# Nanobody variants against the molybdopterin synthase sulfur carrier subunit

The target was the molybdopterin synthase sulfur carrier subunit.

Target sequence: MSALIESNTDATMNITVLYFASLADEANCHEEKINVQQSTSLTELYEQLRQKHRFSRPQSELRVAVNDYFAKWTDEIYDGDNVVFITPVAGG

Starting nanobody, numbered sequentially along the chain: EVQLVESGGGVVQPGGSLRLSCAASGFTIGDAVLYWYRQAAGIERELIAAILSEDVRLYVDSVKGRFTISRDNSENTMYLQMNSLRAEDTGLYYCARLAYVPDSSGRLVEEDSWGQGTLVTVSS

Predicted structure:
């Protein structure tokens, strides 16, 4: 039995979410560790957190980053990833 | 009045380096959410880097390992160190700030601030 190997397909994953700007204000925190099913997409992750915190912004108004790099909403996330939701500056 | 003023652009050969500055006034840069955008001719502005805190800096893949965003609170200035420059890095570079400020009723509203841009030309 290996304590270092993740469980199989029923496993969950631990994601660290960082909040800034209005998302941090609405979440009343800058960081949240969340346990989700391994198949959870970035879109599903945001919607779960949007409902939990009552975020005012839809996904379409945001960018997302994973582990210090801007990502597509279709990119996969894995156990231990850091996810940041970013409000881009509207053009002038 | 909030102002952002970019400087440090210029003409450089491929493989060269430049350091851009974004001098801020009218707010304290320390905890601000700050961005670098760039715009090549005929293309919409592209977000390329962000600094959200001392420990959280974000980049697009196209600048990975080549560009470093930072800030100096004592100078109230954000920087973009650009190394290993390529022709496709040519463009007008803007810094930008996103803030939430109370309006007259006390509700937090979004306020965007942009600099005027500094031109980077990478050519041999």

All structures and effects on binding described here were predicted by computation, and none was measured at the bench.

## 1. A50G

The substitution A50G, in the nanobody's CDR2, was computed to be unfavorable. Alanine only grazed target F70, as did glycine, and contacts gained elsewhere with target A21, P88 and G92 did not rescue the variant. The contacts do not explain the loss, though glycine may have loosened the local backbone or left a small gap in the binder's own packing. The starting design remained the current lead.

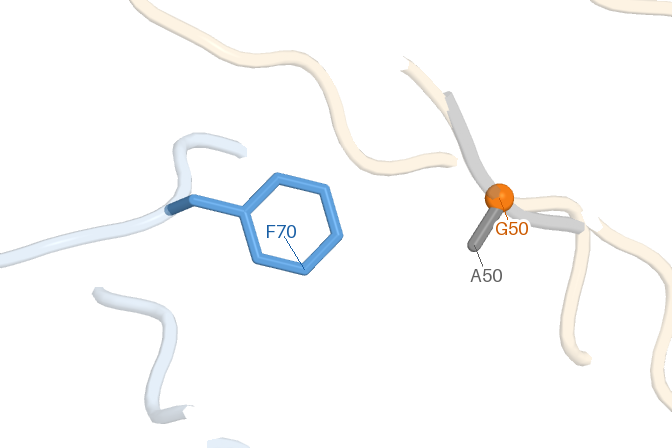
A50G beside target F70, with the old side chain in gray, the new one in orange and the target in blue. Only one of the repeated predictions is pictured each time, with dashes for its possible hydrogen bonds; the text goes by what most predictions agree on, which may be fewer bonds.

## 2. D112Q

In CDR3, D112Q was computed to be favorable. The aspartate had rested against target V89, whereas glutamine reached both V89 and A90 in the target's C-terminal tail. Binder L52 also picked up target I86. The side chains along this part of the tail are nonpolar, so a longer, neutral amide plausibly suited them better than a carboxylate, which is costly to strip of water. This variant became the current lead.

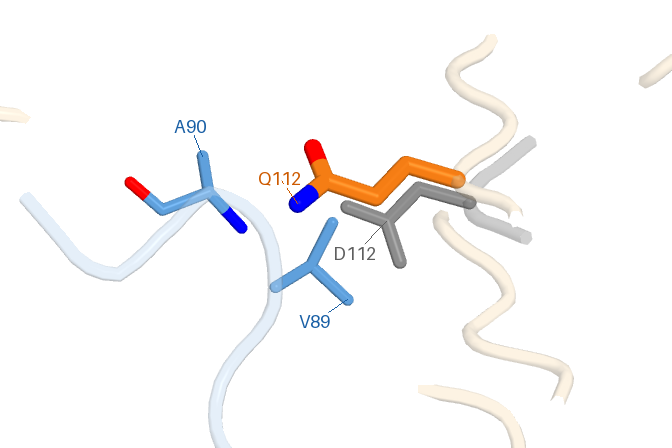
D112Q with target V89 and A90.

## 3. Y59K

Y59K, in CDR2, was computed to be neutral. Like tyrosine, lysine lay against target Y69 and formed backbone-to-backbone hydrogen bonds with target D68 and F70. Such bonds need no particular side chain, which probably explains the tolerance. Elsewhere, binder V56 gained target L18 and binder W114 bonded to the backbone of target A90, while binder L52 lost target I86. The current lead kept its tyrosine.

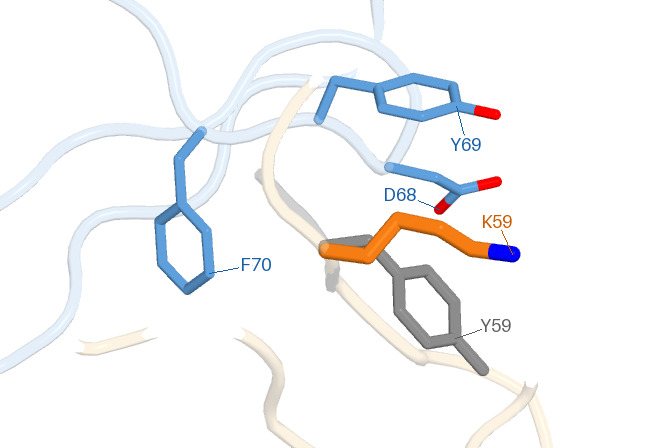
Y59K with target D68, Y69 and F70.

## 4. Y59L

Leucine at the same position, Y59L, made no appreciable computed difference. The main-chain pairing with target D68 and F70 survived, along with the contact to target Y69, although binder Y35 and L52 both lost touch with target I86. Aromatic, charged and aliphatic residues had now served about equally, suggesting that the backbone did most of the work here. The substitution was not kept.

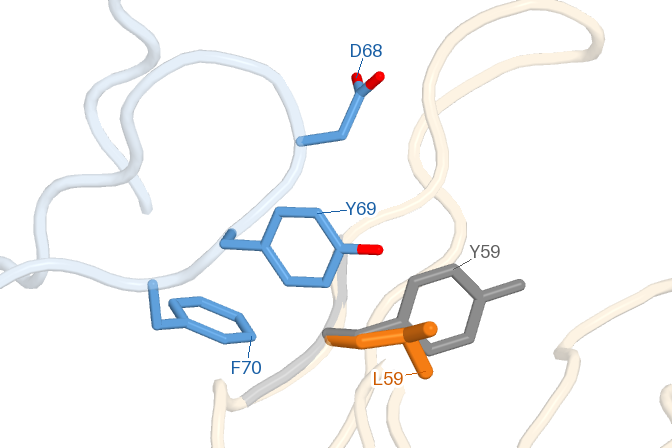
Y59L alongside target D68, Y69 and F70.

## 5. R57V

The CDR2 substitution R57V was computed to be strongly unfavorable. Both arginine and valine made only glancing contact with target D68, and the sole loss was between binder L52 and target I86, which had also disappeared in the neutral Y59 variants. Direct contacts therefore do not account for so large a penalty. Arginine may have offered longer-range attraction to the acidic D68, or supported the conformation of CDR2. The current lead stood.

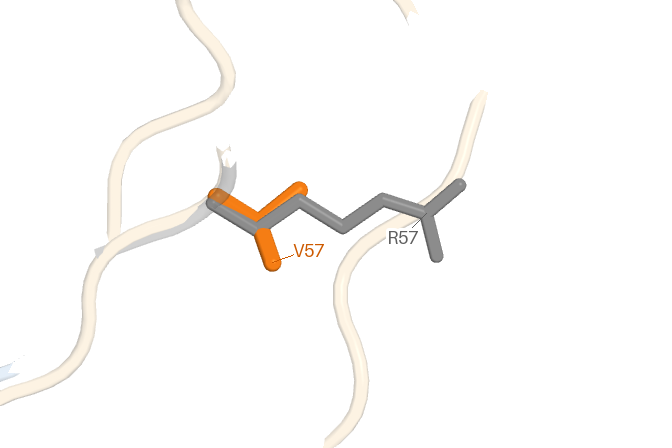
R57V in the binder, with no target residue close enough to be drawn.

## 6. R57K

With R57K, the computed effect was neutral. Lysine stayed at the fringe of target D68, as arginine had, and no other contact changed. Set beside the valine result, this suggested that the position needed positive charge, a long flexible side chain, or both. The current lead retained arginine.

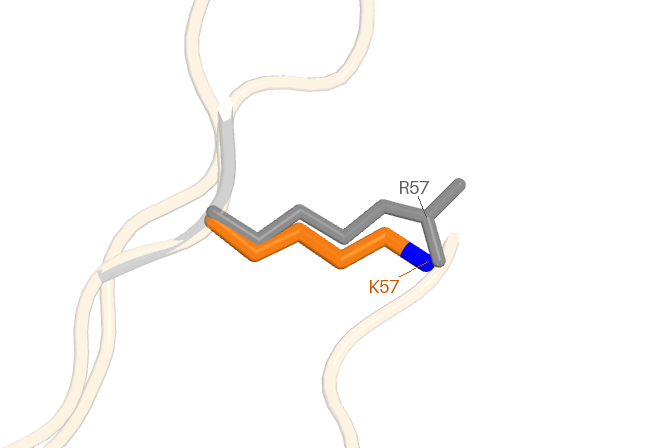
R57K in the binder, with no target residue near enough to appear.

## 7. Y100Q

Y100Q, in CDR3, was computed to be neither favorable nor unfavorable. Tyrosine had lain against target A21 and S22 and hydrogen-bonded to target R57 and T87. Glutamine kept only the S22 contact, while binder L98 gained target V89. The tyrosine's hydrogen bonds thus seemed to bring little net benefit, as often happens when water can satisfy the same groups. The variant was set aside.

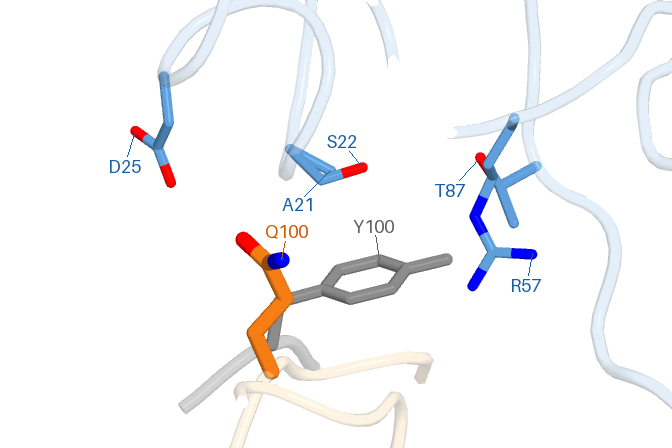
Y100Q with target A21, S22, D25, R57 and T87.

## 8. L58Y

A strongly unfavorable effect was computed for L58Y in CDR2. Leucine sat against target A65, D68 and F70, and tyrosine added target V84 and I86 to these. Around it, however, binder Y35 and L52 lost target I86, and binder V56 lost target F20. The larger ring probably wedged the surfaces apart, gaining contacts at its neighbors' expense. Leucine stayed in the current lead.

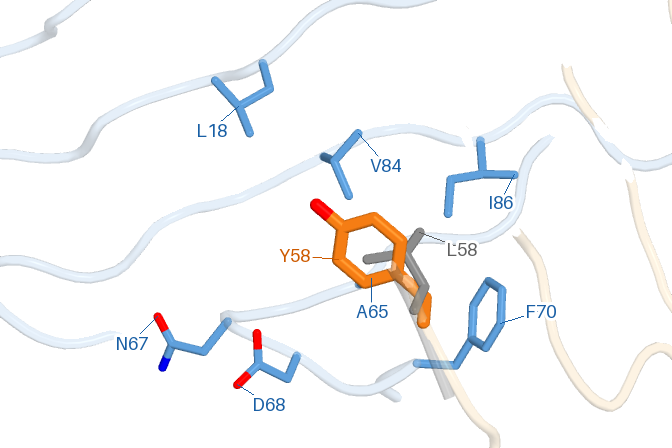
L58Y among target L18, A65, N67, D68, F70, V84 and I86.

## 9. L58H

L58H was also computed to be strongly unfavorable. The variant could not be placed reliably on the target, so there were no trustworthy contacts to compare with those of leucine at target A65, D68 and F70. Histidine and tyrosine both carry flat rings with polar groups, and this largely hydrophobic patch appeared to prefer a compact aliphatic side chain. The current lead was unchanged.

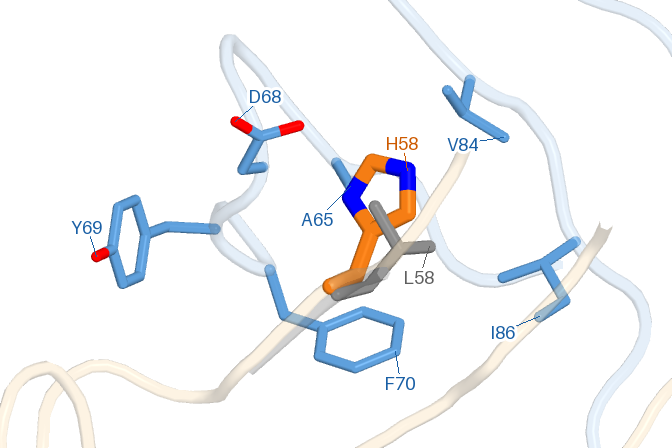
L58H laid onto the earlier design's pose, with target A65, D68, Y69, F70, V84 and I86.

## 10. Y100L

Back in CDR3, Y100L was computed to be favorable. Leucine gave up the hydrogen bonds to target R57 and T87, kept target A21 and S22, and added target D25. Binder E110 now settled against target S22, hydrogen-bonding to its side chain and backbone, while binder Y35 lost target I86.

Glutamine had also removed the ring, without benefit, so the gain probably came from leucine's nonpolar fit against the start of the target helix and the accompanying E110 bonds. This variant, carrying D112Q and Y100L, became the current lead.

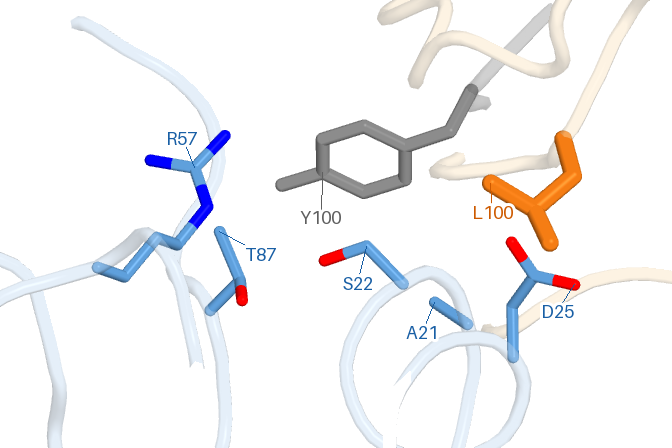
Y100L with target A21, S22, D25, R57 and T87.

## 11. R57K

Repeated on the current lead, R57K was again computed to be neutral. Either basic residue only skirted target D68, and binder Y35 regained target I86 to no evident advantage. Lysine had now stood in for arginine in two backgrounds, but it was not carried forward.

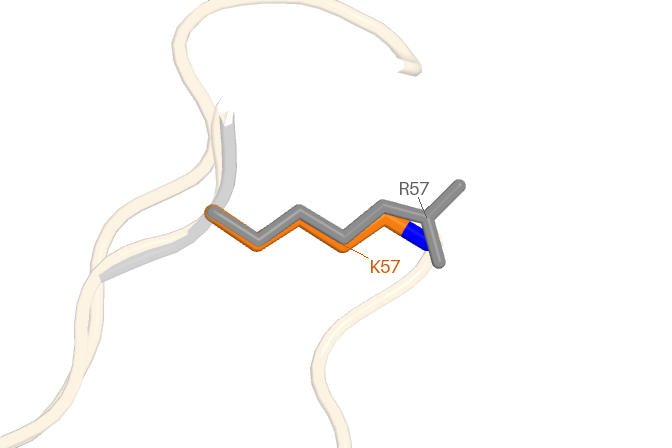
The binder's R57K substitution, with no target residue within drawing distance.

## 12. Y35D

Y35D, in CDR1, was computed to be unfavorable. Tyrosine had hydrogen-bonded to the backbone of target T87 and pressed against target V89. The much shorter aspartate lost that bond and scarcely reached V89. Binder Y59 also lost target Y69, while binder W114 gained packing against target A90. The penalty likely reflected both the lost reach and a charge placed beside a hydrophobic stretch of the tail. Tyrosine was retained.

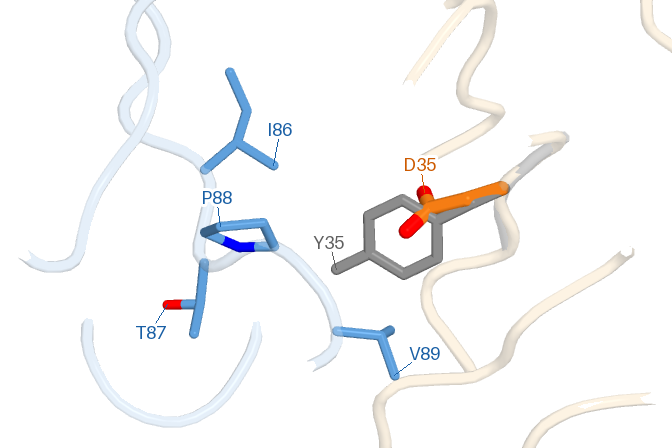
Y35D with target I86, T87, P88 and V89.

## 13. L108Y

The computed outcome of L108Y in CDR3 was neutral. Leucine only brushed target D25, and the larger tyrosine engaged it no further. The position seemed to lie at the rim of the interface, where extra bulk could be accommodated without being used. The current lead stayed as it was.

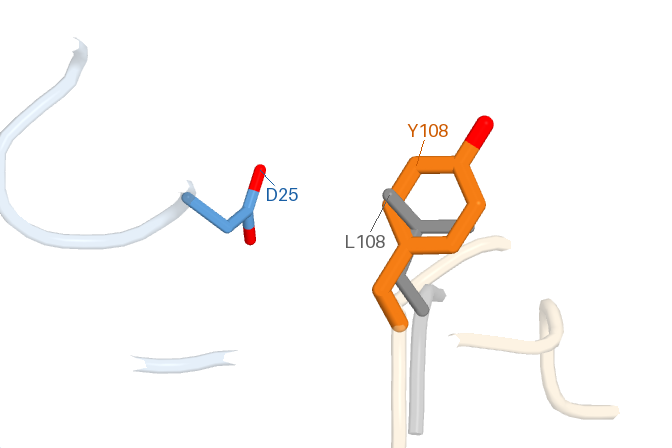
L108Y near target D25.

## 14. L108V

Shortening the same residue with L108V was likewise computed to be neutral. The faint contact with target D25 gave way to no persistent contact at all, and binder Y35 regained target I86. Since both larger and smaller residues were tolerated, position 108 probably contributed little to predicted binding. Valine was not adopted.

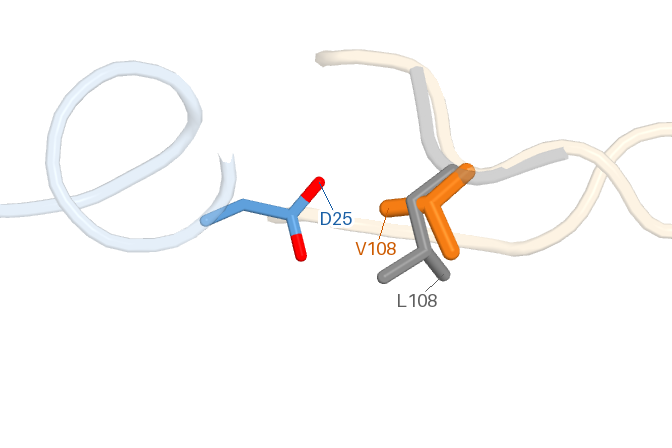
L108V shown with target D25.

## 15. S53T

In CDR2, S53T was computed to leave binding essentially unchanged. Serine had been at the edge of target F20, and threonine, with its added methyl group, made fuller contact. That contact was perhaps too exposed to matter, and the current lead kept serine.

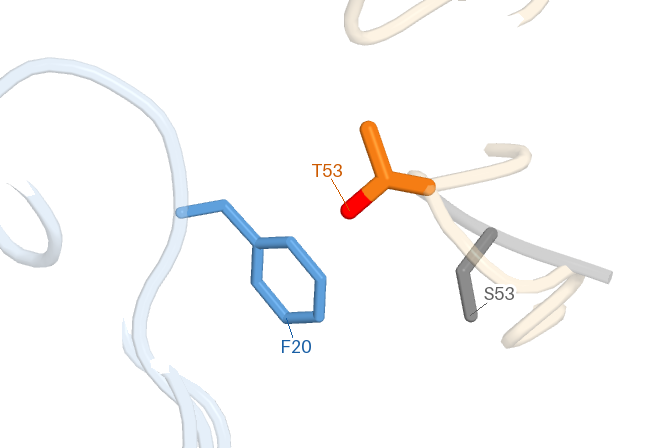
S53T beside target F20.

## 16. S53M

A neutral effect was computed for S53M as well. Where serine had hardly reached target F20, methionine lay against both F20 and target H30. As with threonine, added contact at this apparently peripheral site brought no benefit, and the cost of ordering a flexible side chain may have offset any extra burial. The substitution was not kept.

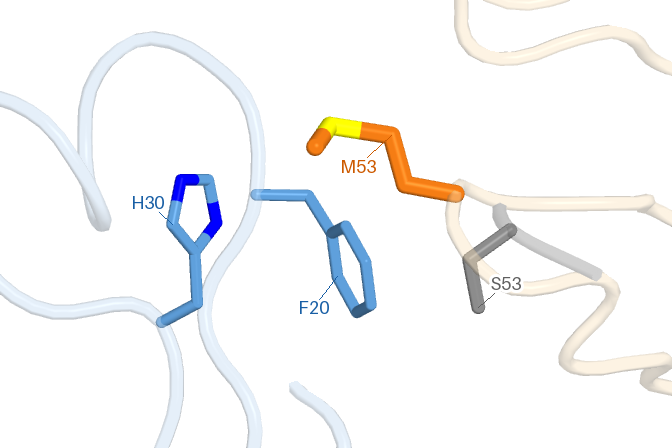
S53M with target F20 and H30.

## The final design and what the target wants

The best design was the variant from trial 10, carrying D112Q and Y100L. It was computed to be far more favorable than the starting nanobody, and its interface was predicted with confidence.

Final sequence: EVQLVESGGGVVQPGGSLRLSCAASGFTIGDAVLYWYRQAAGIERELIAAILSEDVRLYVDSVKGRFTISRDNSENTMYLQMNSLRAEDTGLYYCARLALVPDSSGRLVEEQSWGQGTLVTVSS

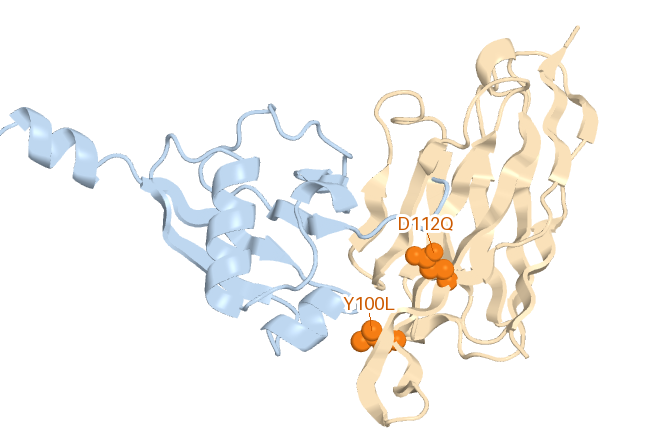
The whole final complex, with the target in pale blue, the binder in pale orange and the side chains that differ from the start as orange spheres.

The predictions favored a binder that surrounded the target's C-terminal tail with uncharged side chains able to hydrogen-bond to its backbone. Binder Y35, Y37, A96, Q112 and W114 gathered around target V89, with binder L98 against target T87. Tyrosine at 35 and glutamine at 112 were each preferred to aspartate, so short acidic residues are best avoided here.

On the target surface formed by A65, F70, V84 and I86, the predictions favored leucine at binder position 58 and strongly disfavored the polar rings tried. Binder Y59 paired its backbone with target D68 and F70 and tolerated other side chains. Binder L47 and V60 also covered target F70, and binder L52 and V56 covered target F20, although none of these was varied. Despite their marginal contacts, binder position 57 did much better with a long basic residue than with valine, and position 50 did better with alanine than with glycine.

Around target A21, S22 and D25, the preferred arrangement was an aliphatic leucine at binder position 100, with binder E110 hydrogen-bonded to target S22 and salt-bridged to target R57. Extra bulk at binder positions 53 and 108 brought no predicted gain. Throughout, a side chain's match to the local shape and polarity appeared to be a better guide than how much of the target it touched.